Client: The target is a putative helix-turn-helix protein, YlxM/p13-like, from Selenomonas: MNQKSKDARSQLKRATRREFERLVYEAMLTPMQEHIIRLHIVKDVSVPIIAMRMALSETTVRNNLAAIYDKVAKI

The starting binder is an antibody Fv: VH: EVQLVQSGAEVKKPGASVKVSCKASGYTFTLFSIYWVRQAPGQGLEWIGEIYAGSGNKNFNEKFKSRATLTVDTSTSTAYLELSSLRSEDTAVYYCARNPHFDYWGQGTLVTVSS VL: DIQMTQSPSSLSASVGDRVTITCKASQNIDIYVAWFQQKPGKAPKGLIRSANILLSGVPSRFSGSGSGTDFTLTISSLQPEDFATYYCQQGLFMPLTFGQGTKVEIK

Predicted starting complex, target first:
């Protein structure tokens, strides 16, 4: 994960509820991506568990997390 | 104003490939995903997949994954759907749409697959 | 795949009527439903996202509600331009899936 993505993840983790909702809205996340990021960042659910709950591969979850962080970094 | 303009209608034989283009204007292309949806005559809507123009991240309907290729050209703000090994049941209008929320749709591209 | 089942498949209504269309998901999709309008020969047009959020430029006579598996689109006072086919769509699980459509016709 590159430095811009690490910074975006950090920003999401430290965000207030209002700021998190603003970031999710402004990042133009898909519904699936929104659900993934809420599980992962807000609920602290691991990638394997997210994959199981959403019927996705772990690779698909990780790829969508990378896209989410790229979207957030471009705000 | 946001616009998505698609390439013109195509007639193909079974086994051929088709490549539909979707040119975006009026917004920063690399901030959004492009969804591809098709509609067979007289039928409902079917999701093919999506591509995030910022990184090339793709998500596919597994039904199409082996035959569909999604690409973007950021220099021309254009997304492409290529569907190979065409069959008669692939006859449909193919749409691109901007995510999030499917707020803007292309006009559709009729692809007819017949012997 | 998540099945999205709309009711009714078609309906006849008059200008001014309240129209209600329902959509049932085969499993819990939280709030991740969208509604679309499509007129013959035209691309679909987005109406509602996330169950109840109107898209920009959509008239306030359109509203959505629901969560979990049961969702509703309501048109409070049907207008001549609202005669169309309406689709629900779930966005949570791959593949994204649409309902079969509800055709709203003039009575």
């Amino acid at each position: 994960m590159n430095q811009k993505s690490k910074d975006a993840r950090s920003q999401l983790k430290r965000a207030t509820r209002r700021e998190f909702e603003r970031l999710v809205y402004e990042a133009m996340l898909t519904p699936m991506q929104e659900h993934i990021i809420r599980l992962h960042i807000v609920k602290d659910v691991s990638v394997p568990i997210i994959a199981m709950r959403m019927a996705l591969s772990e690779t698909t979850v990780r790829n969508n997390l990378a896209a989410i962080y790229d979207k957030v970094a471009k705000i | 104003e946001v616009q998505l303009v698609q390439s013109g209608a195509e007639v193909k034989k079974p086994g051929a490939s088709v490549k539909v283009s979707c040119k975006a204007s009026g917004y920063t292309f690399t901030l959004f995903s492009i969804y591809w949806v098709r509609q067979a005559p007289g039928q409902g809507l079917e999701w093919i997949g999506e591509i995030y123009a910022g990184s090339g991240n793709k998500n596919f309907n597994e039904k199409f994954k082996s035959r569909a290729t999604l690409t973007v050209d950021t220099s021309t703000s254009t997304a492409y759907l290529e569907l190979s090994s065409l069959r008669s049941e692939d006859t449909a209008v193919y749409y691109c749409a901007r995510n999030p929320h499917f707020d803007y749709w292309g006009q559709g591209t009729l692809v007819t697959v017949s012997s | 795949d998540i099945q999205m089942t709309q009711s009714p498949s078609s309906l006849s209504a008059s200008v001014g009527d309240r129209v209600t269309i329902t959509c049932k998901a085969s499993q819990n999709i939280d709030i991740y439903v969208a509604w679309f309008q499509q007129k013959p020969g035209k691309a679909p047009k987005g109406l509602i996202r996330s169950a109840n959020i109107l898209l920009s430029g959509v008239p306030s006579r359109f509203s959505g509600s629901g969560s979990g598996t049961d969702f509703t689109l309501t048109i409070s006072s049907l207008q001549p331009e609202d005669f169309a086919t309406y689709y629900c769509q779930q966005g949570l699980f791959m593949p994204l899936t649409f309902g079969q459509g509800t055709k709203v016709e003039i009575k």

Where do they meet?

Consultant: On a mostly helical surface. The heavy-chain loops cover target Met28 and the helix running from Asn63 to Lys74, while the light-chain loops meet target Pro31, Met32, His35, Met54 and Leu56. Numbering is sequential along each chain and follows no antibody scheme. All structures and outcomes here are computed rather than measured. Each trial is compared with the template, meaning the best design so far.

Client: What happens in the first trial, light-chain leucine 92 to histidine in CDR-L3?

Consultant: It is predicted to be severely damaging, so leucine stays. Leu92 rests against target His35, whereas the histidine variant has no reliably modelled binding arrangement. A polar ring may be a poor replacement for that hydrophobic contact, but there are no trustworthy new contacts to check this against.

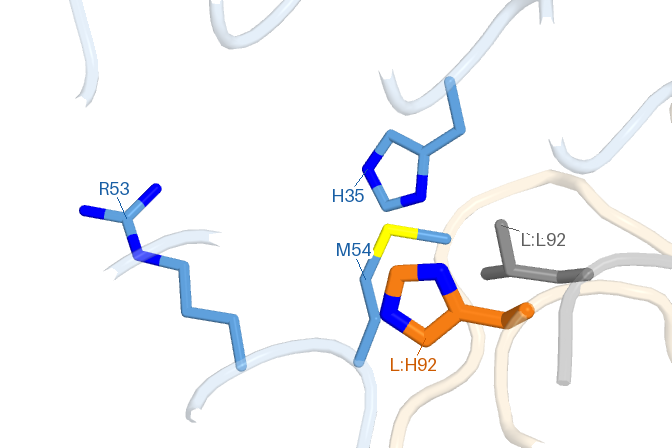
Light-chain leucine 92 to histidine is shown with target His35, Arg53 and Met54, with the old side chain gray, the new one orange and target residues blue. These views use one predicted model apiece and draw its polar contacts as dashes; only those that persist from model to model count as bonds in the text.

Client: And heavy-chain asparagine 99 to arginine, in CDR-H3?

Consultant: This is expected to reduce affinity sharply, and the template is unchanged. Asn99 only grazes target Thr30, and with arginine the binder cannot be placed with confidence. Perhaps a long, charged side chain has no room here, though the slight original contact does not explain the loss.

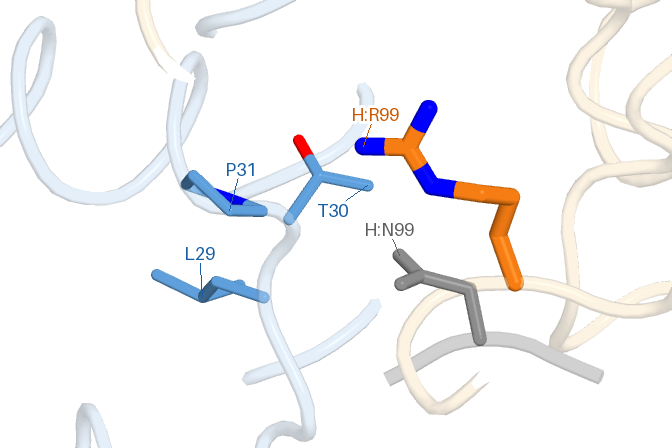
Heavy-chain asparagine 99 to arginine is shown with target Leu29, Thr30 and Pro31.

Client: What about heavy-chain glycine 54 to arginine, in CDR-H2?

Consultant: It is expected to hurt, so glycine remains. Gly54 lies just within reach of target Asp70 and Lys74. Arginine forms a salt bridge with Asp70 but also brings its positive charge near Lys74. Meanwhile, heavy-chain Tyr52 and Asn57 lose their packing against target Asp70 and Ala67, respectively, and light-chain Gly91 loses its backbone hydrogen bond to target Met32. Repulsion and lost contacts seem to outweigh the salt bridge.

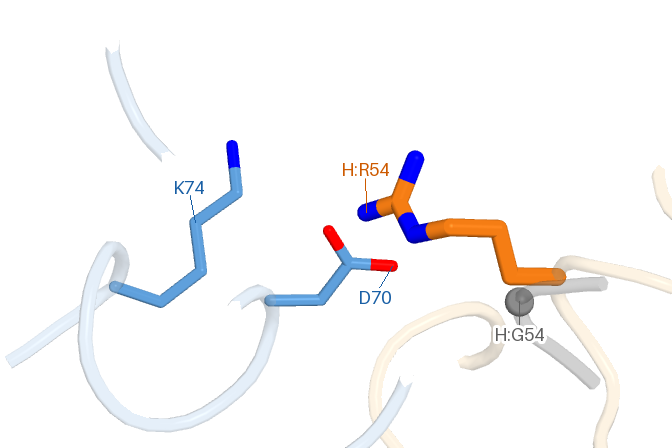
Heavy-chain glycine 54 to arginine is shown near target Asp70 and Lys74, with the old binder laid onto the new pose.

Client: How does heavy-chain serine 33 to asparagine fare, in CDR-H1?

Consultant: It is expected to enhance affinity greatly, and this design becomes the template. Serine hardly reaches target Thr30 and Lys71, while the longer asparagine sits against Thr30 and hydrogen-bonds to Lys71. Hydrogen bonds also appear from heavy-chain Tyr52 to target Lys74 and from light-chain Tyr32 to target His35, although heavy-chain Asn57 loses one to target Asn64. The amide probably fills a gap while giving Lys71 a polar partner.

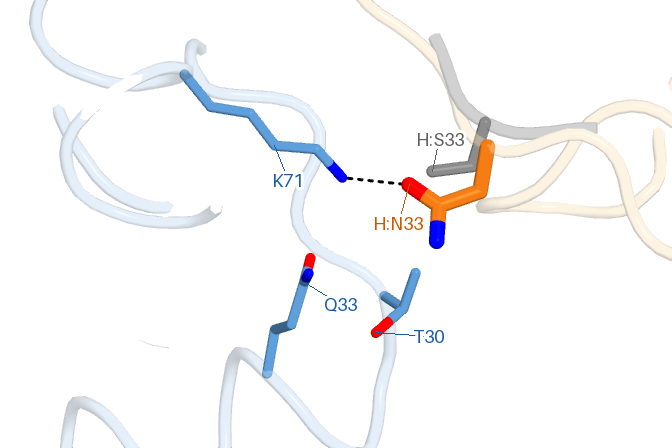
Heavy-chain serine 33 to asparagine is shown with target Thr30, Gln33 and Lys71.

Client: What does heavy-chain proline 100 to valine do in CDR-H3?

Consultant: The substitution is predicted to be damaging and is dropped. Proline lies against target Met28 and Leu29, whereas valine meets Thr30 and Pro31. Light-chain Tyr32 gains contact with target Glu34 but loses its packing and hydrogen bond with His35, and heavy-chain Tyr52 loses its bond to target Lys74. Proline restricts the backbone, so it may hold the loop in a shape that suits these neighbors.

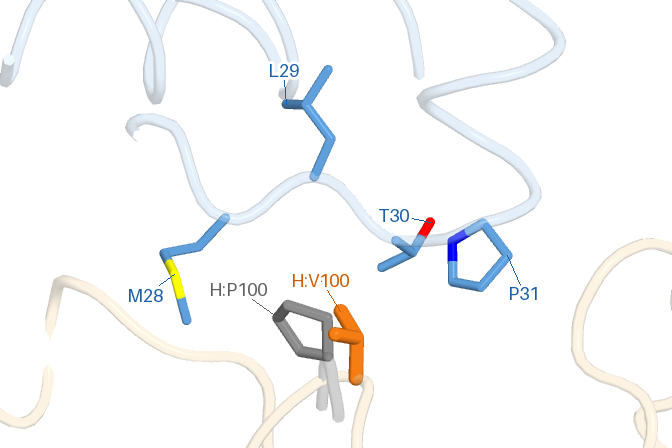
Heavy-chain proline 100 to valine is shown with target Met28, Leu29, Thr30 and Pro31.

Client: And light-chain phenylalanine 93 to tryptophan, in CDR-L3?

Consultant: It is predicted to be tolerated, without benefit, so the template keeps phenylalanine. Phe93 touches target Met54, and the larger ring adds Arg53 and Ala55. Heavy-chain His101 gains contact with target Met28, while light-chain Tyr32 gains target Glu34 but loses its hydrogen bond to His35. A wider contact need not be a better one.

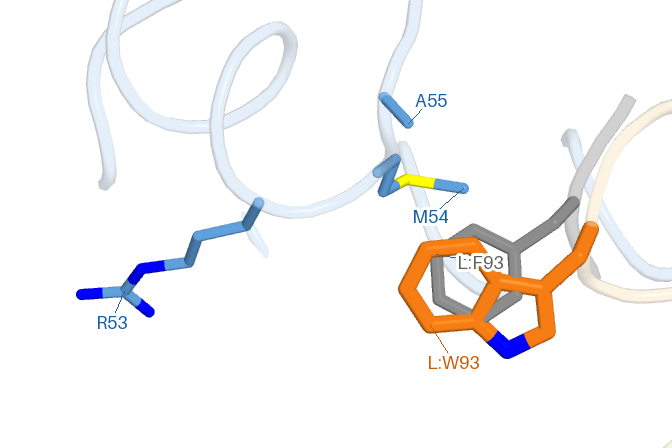
Light-chain phenylalanine 93 to tryptophan is shown with target Arg53, Met54 and Ala55.

Client: What comes of heavy-chain tyrosine 52 to tryptophan, in CDR-H2?

Consultant: That is expected to hurt badly, and tyrosine stays. Both rings lie across target Ala67, Asp70 and Lys71, but only tyrosine hydrogen-bonds to Asp70 and Lys74. Its hydroxyl, which can both donate and accept, probably suits this pair of opposite charges. A new contact between heavy-chain His101 and target Met28 does not compensate.

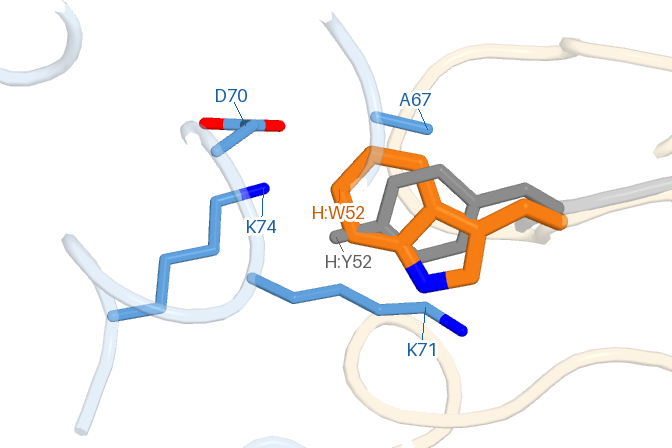
Heavy-chain tyrosine 52 to tryptophan is shown with target Ala67, Asp70, Lys71 and Lys74.

Client: How about heavy-chain phenylalanine 32 to tyrosine, in CDR-H1?

Consultant: This is predicted to be advantageous and joins heavy-chain Asn33 in the template. Either ring rests on target Met28, so the contacts do not explain the gain. The hydroxyl might make an exposed ring edge more compatible with water while preserving the packing.

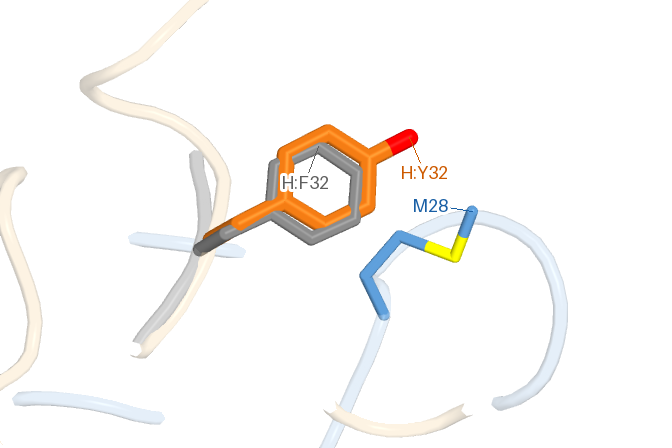
Heavy-chain phenylalanine 32 to tyrosine is shown with target Met28.

Client: And light-chain methionine 94 to leucine, in CDR-L3?

Consultant: Predicted affinity is essentially unchanged, and methionine is retained. Both side chains nestle against target Met32 and Leu56, suggesting that this hydrophobic patch accepts either shape. An added backbone hydrogen bond from heavy-chain Thr30 to target Lys74 brings no evident advantage.

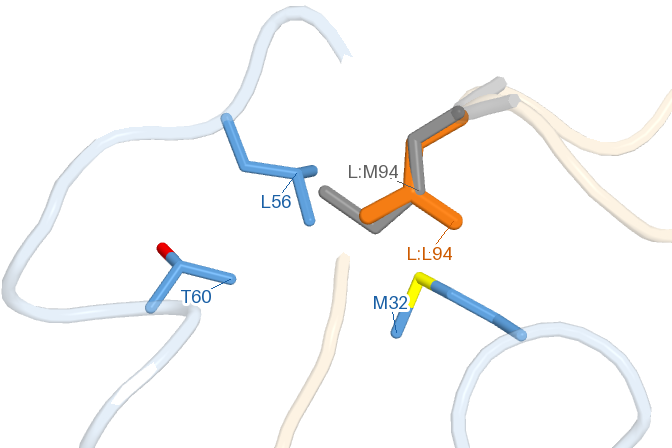
Light-chain methionine 94 to leucine is shown with target Met32, Leu56 and Thr60.

Client: What about light-chain tyrosine 32 to threonine, in CDR-L1?

Consultant: A large reduction in affinity is expected, so the template stands. Tyrosine spans target Pro31 and His35 and hydrogen-bonds to the histidine. Threonine keeps only Pro31. It also has a hydroxyl, but is apparently too short to reach His35. A new hydrogen bond from heavy-chain Asn57 to the backbone of target Asn63 does not offset the loss.

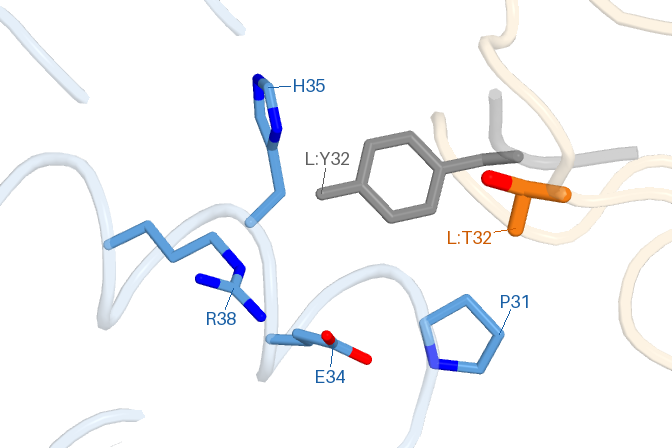
Light-chain tyrosine 32 to threonine is shown with target Pro31, Glu34, His35 and Arg38.

Client: How does the trial of heavy-chain proline 100 to phenylalanine turn out?

Consultant: It is predicted to be damaging, and proline stays. In this template proline contacts target Met28, while phenylalanine covers Met28 through Pro31. However, light-chain Tyr32 loses its packing against target His35, and light-chain Gly91 loses its backbone bond to target Met32. As with valine, reaching toward target Thr30 and Pro31 seems to disturb the light-chain contacts next door.

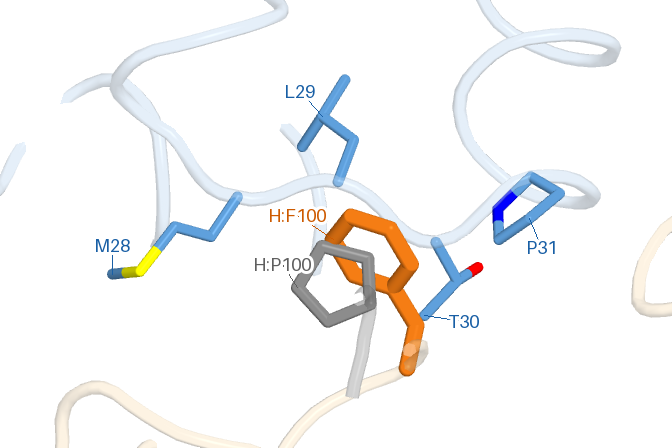
Heavy-chain proline 100 to phenylalanine is shown with target Met28, Leu29, Thr30 and Pro31.

Client: And heavy-chain leucine 31 to arginine, in CDR-H1?

Consultant: This substitution is expected to help and enters the template. Leucine leans on target Lys74, whereas arginine hydrogen-bonds to the backbone of target Glu26. Lys74 in turn gains a hydrogen bond with the backbone of heavy-chain Gly54. Arginine's reach and ability to donate hydrogen bonds plausibly let two polar links replace one packing contact.

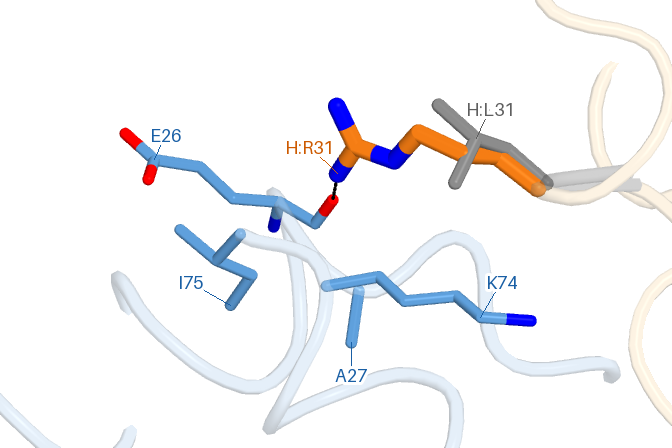
Heavy-chain leucine 31 to arginine is shown with target Glu26, Ala27, Lys74 and Ile75.

Client: What does light-chain aspartate 30 to tyrosine do in CDR-L1?

Consultant: It is predicted to be tolerated but neutral, and is not carried forward. Aspartate only brushes target His35, while tyrosine settles against it. Light-chain Tyr32 and Leu92 already contact that histidine, so another partner may add little.

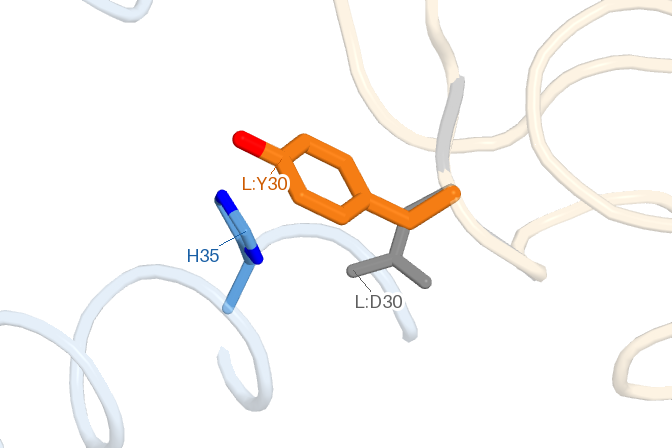
Light-chain aspartate 30 to tyrosine is shown with target His35.

Client: And heavy-chain serine 55 to asparagine, in CDR-H2?

Consultant: It is expected neither to help nor to hurt, so serine remains. Serine has no consistent target contact, and asparagine merely skims target Ala66, Asp70 and Ala67. The bond from heavy-chain Gly54 to target Lys74 disappears with little net effect. Position 55 appears peripheral.

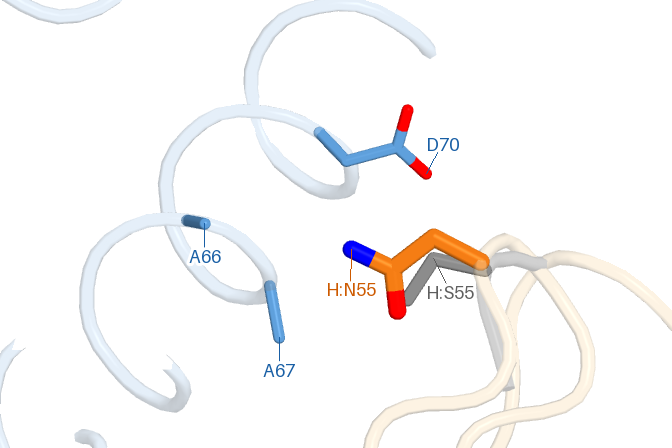
Heavy-chain serine 55 to asparagine is shown with target Ala66, Ala67 and Asp70.

Client: What happens with heavy-chain glutamate 50 to asparagine, in CDR-H2?

Consultant: It is predicted to be highly damaging, and glutamate is kept. Glu50 makes only glancing contact with target Thr30, and asparagine makes no lasting contact. The larger changes lie nearby: heavy-chain Asn33 loses its packing against Thr30, and heavy-chain Tyr52 and Gly54 both lose hydrogen bonds to target Lys74. Glutamate's length or charge probably helps organize these neighbors.

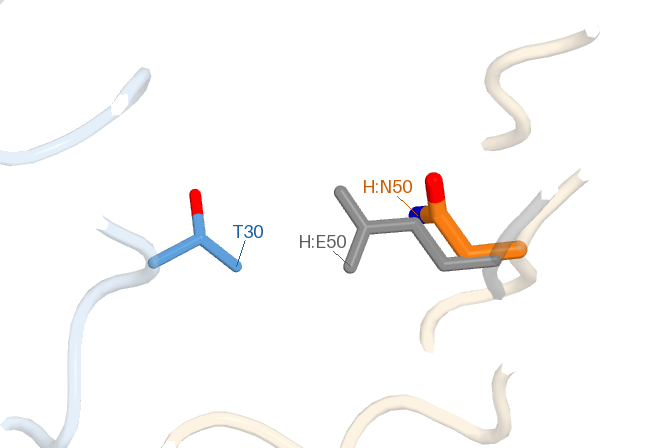
Heavy-chain glutamate 50 to asparagine is shown with target Thr30.

Client: How about heavy-chain asparagine 33 to phenylalanine?

Consultant: This is expected to reduce affinity greatly, so asparagine stays. The ring contacts target Thr30, Gln33 and Lys71 but cannot reproduce asparagine's hydrogen bond to Lys71. Heavy-chain Tyr52 and Gly54 also lose their bonds to target Lys74. New packing of heavy-chain Asn57 against target Asn63, and of light-chain Met94 against target Thr60, does not rescue it. Serine seems too short here, and phenylalanine too bulky and nonpolar.

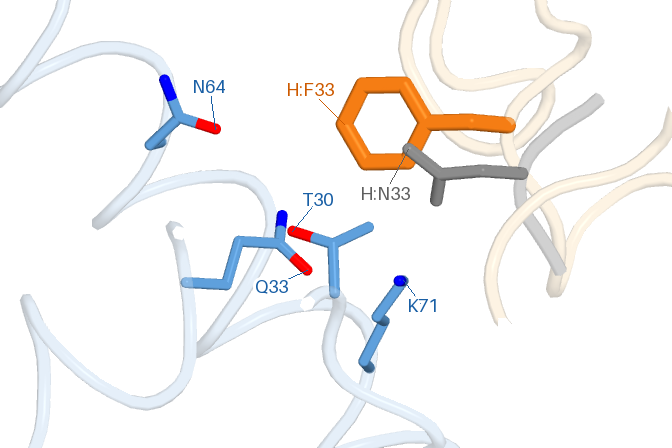
Heavy-chain asparagine 33 to phenylalanine is shown with target Thr30, Gln33, Asn64 and Lys71.

Client: Which design is best overall?

Consultant: The one with three heavy-chain substitutions, leucine 31 to arginine, phenylalanine 32 to tyrosine and serine 33 to asparagine: VH: EVQLVQSGAEVKKPGASVKVSCKASGYTFTRYNIYWVRQAPGQGLEWIGEIYAGSGNKNFNEKFKSRATLTVDTSTSTAYLELSSLRSEDTAVYYCARNPHFDYWGQGTLVTVSS VL: DIQMTQSPSSLSASVGDRVTITCKASQNIDIYVAWFQQKPGKAPKGLIRSANILLSGVPSRFSGSGSGTDFTLTISSLQPEDFATYYCQQGLFMPLTFGQGTKVEIK

It is predicted to bind far better than the starting design, and its interface is modelled with confidence.

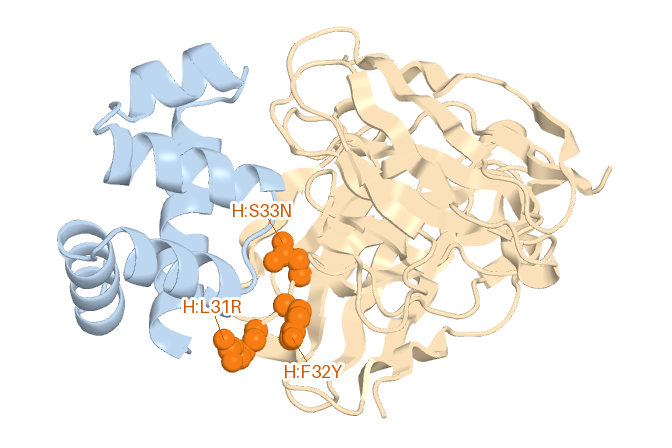
The whole final complex is shown with the target pale blue, the binder pale orange and the side chains that differ from the start as orange spheres.

Client: So what does this target want from a binder?

Consultant: The predictions favor well-placed hydrogen bonds alongside packing. In CDR-H1, that means a long donor such as heavy-chain Arg31 for the target Glu26 backbone, heavy-chain Tyr32 against target Met28, and a compact amide, heavy-chain Asn33, between target Thr30 and Lys71. Heavy-chain Tyr52 supplies a ring and hydroxyl for target Asp70 and Lys74, apparently supported by heavy-chain Glu50.

They also favor the aromatic light-chain Tyr32 over target Pro31 and His35, the hydrophobic light-chain Leu92 beside that histidine, and an intact backbone bond from light-chain Gly91 to target Met32. There is more freedom at light-chain 93, which accepts phenylalanine or tryptophan, and 94, which accepts methionine or leucine.

They argue against arginine at heavy-chain 54 or 99, a bulky ring at heavy-chain 33, and replacing heavy-chain Pro100 with valine or phenylalanine. Extra contact tends to go unrewarded here when it costs the existing hydrogen bonds around it.